The site on this HEPN domain-containing protein posed a problem of mixed chemistry: an 83-residue minibinder had to meet a largely helical surface where greasy side chains lay among lysines, arginines and histidines. Every structure and outcome here came from computation, with nothing measured at the bench.

Target: MEMHILSATDHQTGYFKRFVQSLVDKFQPLQLFCFAKTKVLTETTGCFKDHQNSHYSNYSLLMVTETATRIDHEVQEFSNTYYQHGRIGIICQGQESILAAIKANNRFFMTVYTTGQLLYSRDGMGNFDFMEKFIPTQSAKKAQKHYHHRMPLAEGFLRGAGECLSKEDYNVSTFMLHQVVEQCCILVVRVHIAYRTEVHNLLRMLRLCTAFSEKPLQTFLSGNPEDERLFNLLMKSYSGSRYGEGFKVSAQDANHLYNRVSAFVDLVKEMCLAKIEELEHEALVYKELKGESELKIDEA

Starting binder, the first lead: MTEEEAQDILFAKLSEEQLIELPRIFFKMLDRIDDDDDDDDDDSGDSGDELYRARQRAFVAAAEAAEGNDPDEAIRILREAAS

Computed backbone of the complex, before any changes:
């Protein structure tokens, strides 16, 4: 039996459509795409109150801008202020940069343009109807290169954070942990969706990961206030360690963060290695199909 | 000397201010890998191997300077390799 509470998606779509209109009116993009959507439903039932539900729709958007000027902060702040029915993460990219990336066979932009949901396009701005097809033969090799270069450095900084802990240099240790998380986020995004991150705010990057996995974000933010306090401490350590008088991290908090970041590094390793294997398989399948197609042409 | 051994020497010998600068230096080296990867030249894999080896040599040289009690020289070596 299907439940009518699932039909409430029309109301969520309405809120999102109104937000999109406001976003377009404010920022005047060339195009706007949705490349991931996640629905979270919670339901309360009981004999003492009517059937109740609450639900969020989380969206990941690509905003295509006319110029290379970075407006990511302003666009994200607008979203945080004016959309209260879930989370919307927005990445911004200039059209010229996207066209260059597509000519270079970039997996992210080609995938979003061919299979993403187009939400808005300025009149006369096409969806690249003549775009060449993505060629997946180099995806695994590129992902492996990023993994081999970034993961050892991230692991090095994790060991460095551990050394700082042993010296009771808790602020520096937490700063190094911030850098470990930053590099792991850059890596896991690059491997999974082939997007080169331009904004290195940890929360934004962890939320970007929800386009392919909730696990990175859940490592730090599982919905309780202590996770939020510790994550905010990690977030502040970047500028606090460099500029702040009065920024202090306790031994207990530094150790908690160290253990959390260690688990995150292990998760990122597992995720990246699994994705690289998947990409290797995709390349093999593509080569097999191309070989079969070429044989049929020659026989004809 | 391995890159891991070199890193551990650096973490032991560098000042707090130098340790805070170190991630920026490493990330500049990583930007070169990202730039190379965005090229559609299929031969970029060999040039990535060369960048990796150059990084390892820079870490070893910096660690040797740090062991010689010259952490300022260690940082200079790493900055040069990242430029």

Residues numbered above 100 belong to the target, and the rest to the binder.

The first mutant, L to A at position 19, F to W at position 26 and D to P at position 34, was a far poorer predicted binder. It could not be placed reliably, so its contacts were unknown. All three sites lay in helix 2, where L19 had touched M176, F26 had rested against L153 and F157, and D34 had paired with R150 and R190. Proline removes that charge and may also have disrupted the helix.

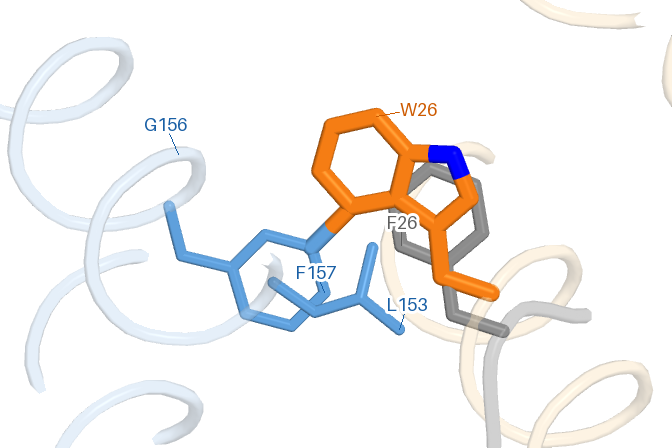
F to W at position 26 near L153, G156 and F157, with the old side chain gray, the new one orange and target residues blue. Each close-up shows one of several predicted models, with close polar atoms joined by dashes; a bond that most other predictions lack is treated as absent in the text.

A to L at position 12, F to L at position 26, D to R at position 34 and G to D at position 45 were together predicted to impair binding. L26 kept its hydrophobic partners, L12 made a backbone hydrogen bond to K167, and D45 stayed free. R34 gave up the salt bridges to R150 and R190, and D37 also lost R190. Reversing a charge beside arginines was the likeliest cost.

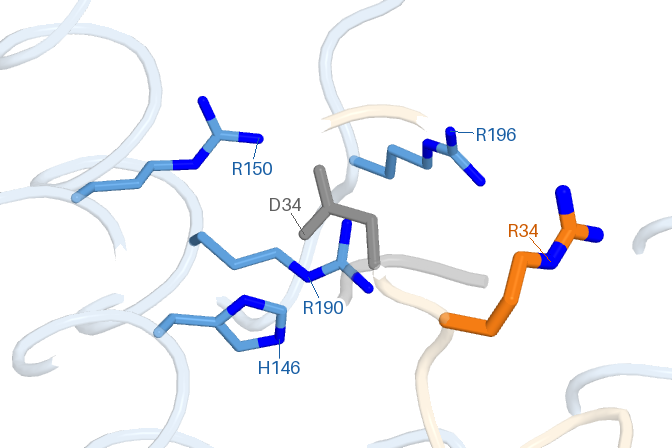
D to R at position 34, with H146, R150, R190 and R196.

Predicted binding also fell with E to Y at position 4, Q to M at position 7, L to M at position 22 and G to L at position 45. In helix 1, Y4 stayed against R159, while M7 traded a hydrogen bond to R159 for contact with L153 and G156. L45 reached K145 as I33 and D36 lost it. M22 let go of F157, perhaps loosening the hydrophobic interface.

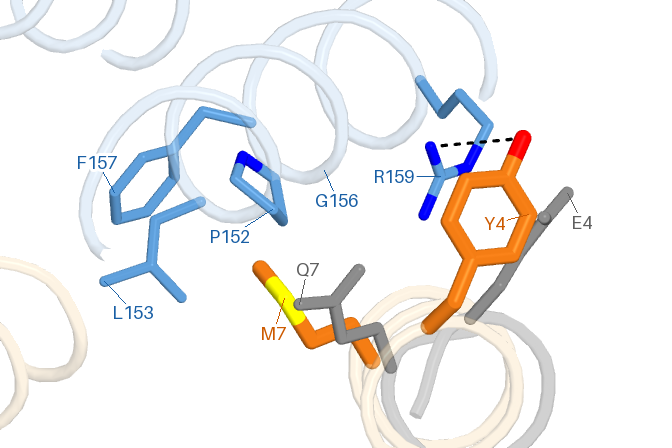
Q to M at position 7 and E to Y at position 4, near L153, G156 and R159.

E to R at position 16, D to E at position 34 and D to G at position 43 gave a better predicted binder, which became the current lead. R16 still lay against V172, and G43 made no lasting contact. The longer E34 kept the salt bridges and the hydrogen bond to H146 while fitting more closely against that histidine, though it left R196. That fit may have helped, but no substitution was tested alone.

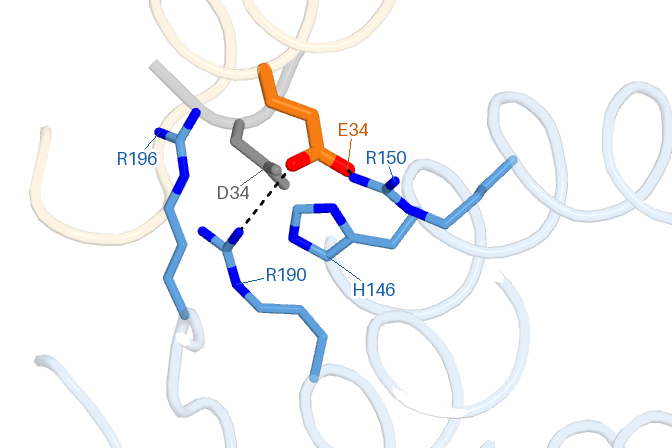
D to E at position 34, with H146, R150, R190 and R196.

E to R at position 3, Q to E at position 7 and L to A at position 30 were predicted to impair binding severely. R3 reached P152 and E7 paired with R159. However, L30 had filled the space among H149, R150 and L153, which alanine only grazed. The lost bulk plausibly outweighed the new contacts.

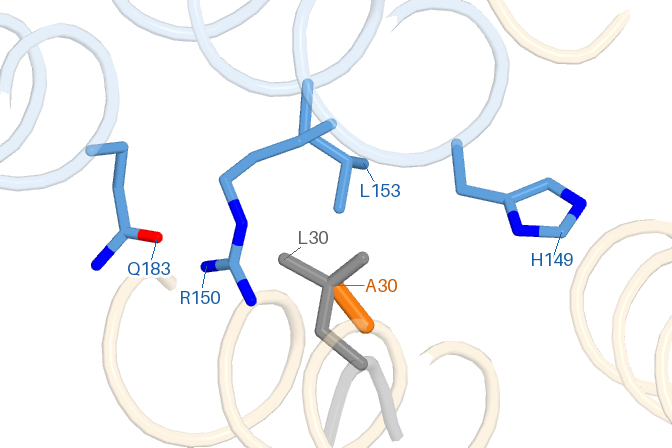
L to A at position 30, with H149, R150 and L153.

The mutant with R to A at position 16 and L to F at position 22 was a much poorer predicted binder. A16 scarcely reached V172, and F22, like methionine before it, lost steady contact with F157. Either loss could have mattered, and a larger hydrophobe had not meant a better fit.

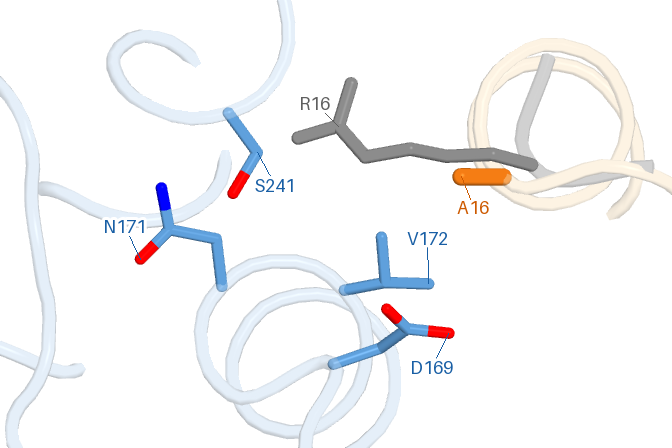
R to A at position 16, with D169 and V172.

Predicted binding dropped sharply with E to D at position 4, P to L at position 23, E to W at position 34 and D to Y at position 40. D4 paired with R159, and Y40 stayed free. L23 exchanged Q179 for M176, while nearby L19 and I20 lost contacts. W34 spread across H146, I186 and the arginines but made no salt bridges, suggesting that bulk could not replace charge there.

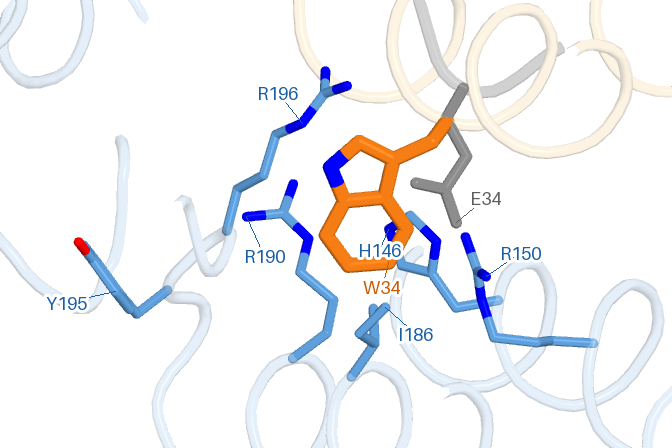
E to W at position 34, with H146, R150, I186, R190 and R196.

D to Y at position 8, F to Y at position 11 and E to Q at position 34 also made a far poorer predicted binder. Y8 abandoned the salt bridge to R159 for a hydrogen bond to E163, and Y11 added E163 to its old contacts. Q34, similar to glutamate in shape but neutral, retained only a hydrogen bond to R150. Losing acids at both ends of the interface probably hurt.

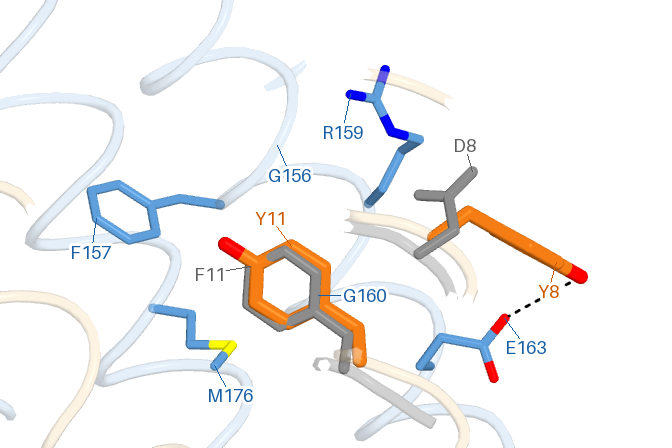
F to Y at position 11 and D to Y at position 8, with F157, R159, E163 and M176.

Q to L at position 7, I to Y at position 20, D to E at position 37 and D to P at position 41 were predicted to improve binding, and this mutant became the current lead. L7 left R159 for the hydrophobic L153. Y20 kept isoleucine's contacts with F175 and R242, added V172, and hydrogen-bonded to the backbone of S241, a use for both ring and hydroxyl. E37 traded a salt bridge with K145 for a hydrogen bond to H149, and P41 brushed A104. Tyrosine's wider reach was a plausible contributor.

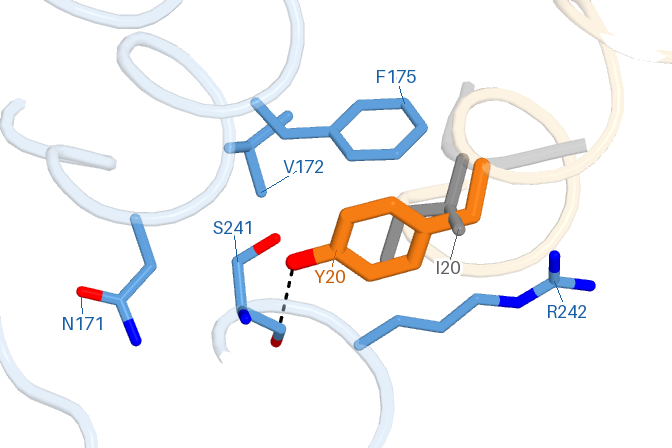
I to Y at position 20, with V172, F175, S241 and R242.

Predicted binding improved with L to V at position 30 and F to M at position 59, and both were carried forward in the current lead. V30 held H149 and R150 but released L153, as M59 in helix 3 largely did too. F27 now settled against L153 and F157, and D31 paired with R150. Valine may have made room while keeping contacts that alanine could not, although the alanine mutant had shown some of the same gains.

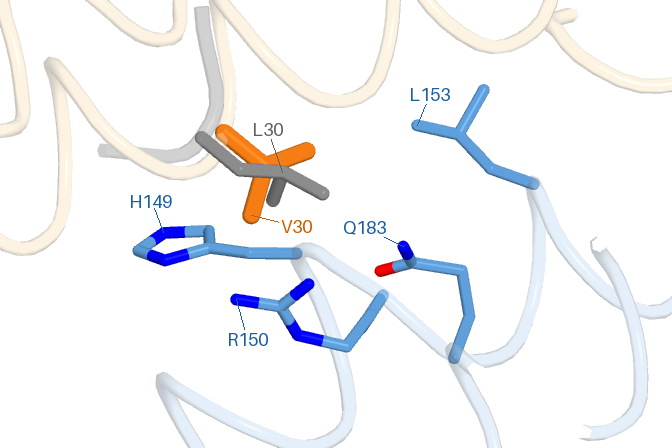
L to V at position 30, with H149, R150 and L153.

D to A at position 36 and S to D at position 44 left predicted binding about the same, and the current lead stayed. Neither residue at position 36 engaged the target. D44 lost serine's backbone hydrogen bond to K141, apparently a dispensable loop contact.

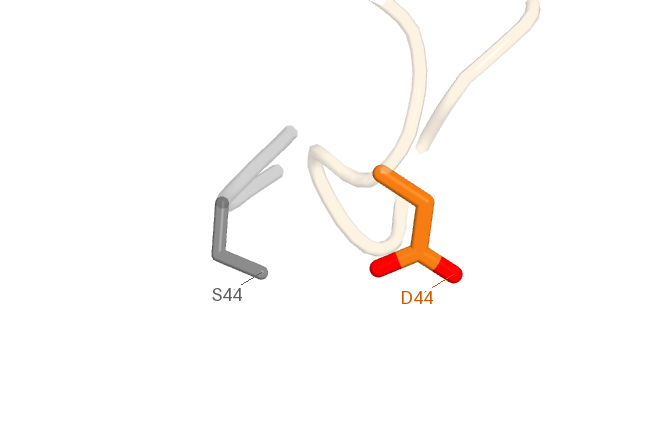
S to D at position 44, with the old binder laid onto the new pose and no target residue close enough to draw.

S to D at position 44, Y to E at position 52 and A to R at position 54 made no clear difference to predicted binding and were not kept. In helix 3, E52 largely withdrew from H149, R55 lost its hydrogen bond to that residue's backbone, and R54 found no partner. New contacts from F11 to G156 and L19 to M176 may have compensated.

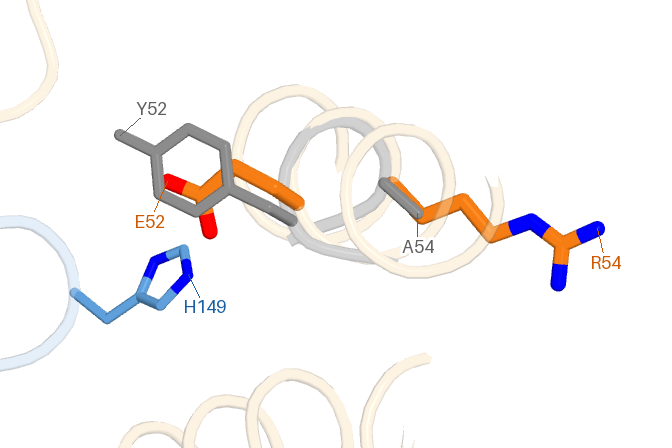
Y to E at position 52 and A to R at position 54, with H149.

L to Q at position 7, L to I at position 19, D to E at position 42 and M to Y at position 59 yielded a poorer predicted binder. Q7 slipped from L153 and I19 shifted from V172 to M176, while E42 and Y59 remained marginal. L22 and F27 both lost F157, and F27 also lost L153, so thinner hydrophobic coverage was a likely cause.

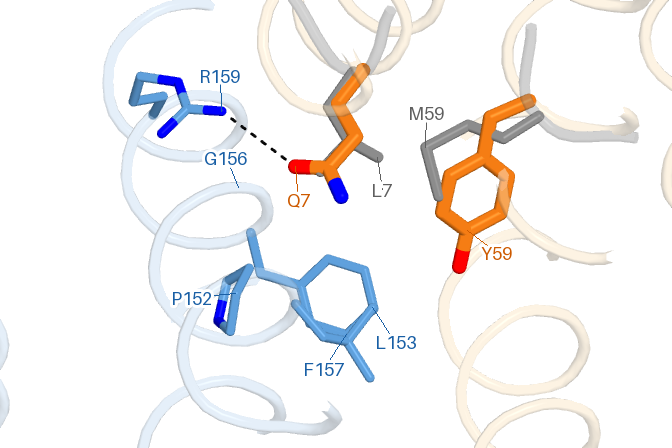
L to Q at position 7 and M to Y at position 59, with L153, F157 and R159.

With E to D at position 17, D to E at position 35 and R to K at position 55, predicted binding was essentially unchanged. D17 and E35 lost salt bridges to R242 and R196, respectively, and K55 lost the hydrogen bond to the H149 backbone. The contacts did not explain why this cost so little.

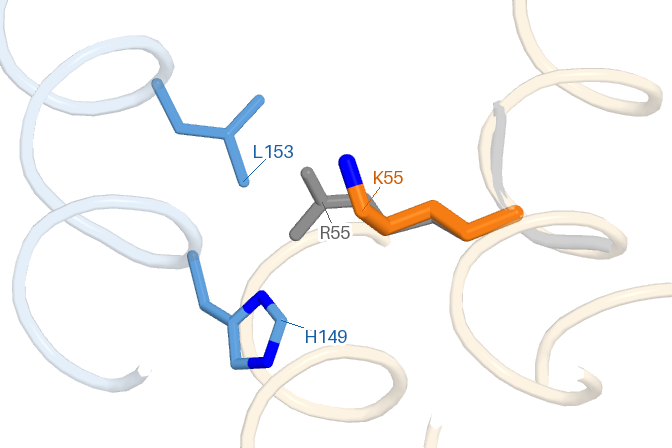
R to K at position 55, with H149 and L153.

The best design remained the lead that had gained V30 and M59. It also carried L7, R16, Y20, E34, E37, P41 and G43, and was a far better predicted binder than the start, with a confidently modelled interface.

Final binder: MTEEEALDILFAKLSREQLYELPRIFFKMVDRIEDDEDDDPDGSGDSGDELYRARQRAMVAAAEAAEGNDPDEAIRILREAAS

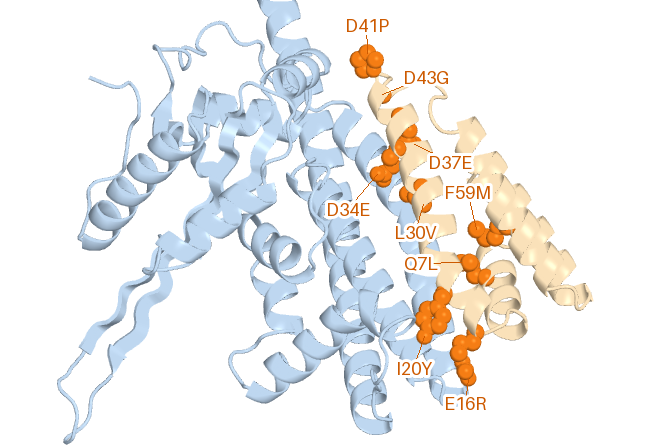
The final complex, with the target pale blue, the binder pale orange and side chains that differ from the start as orange spheres.

With the caveat that substitutions always came in groups, the predictions favored a hydrophobic center flanked by acids. L7, F11, L22, P23, F26 and F27 covered the target's patch around L153, F157 and M176. Position 34 called for a carboxylate facing R150 and R190, supported by D31 and D38, while D8 met R159 at the other end. The favored design also had tyrosine at position 20 beside F175 and S241, arginine at position 16 reaching V172 and D169, and a mid-sized hydrophobe at position 30. The predictions argued against removing the negative charge at position 34, trimming position 16 or 30 to alanine, and replacing L22 with methionine or phenylalanine. Positions 36, 44, 52, 54 and 55 appeared more forgiving.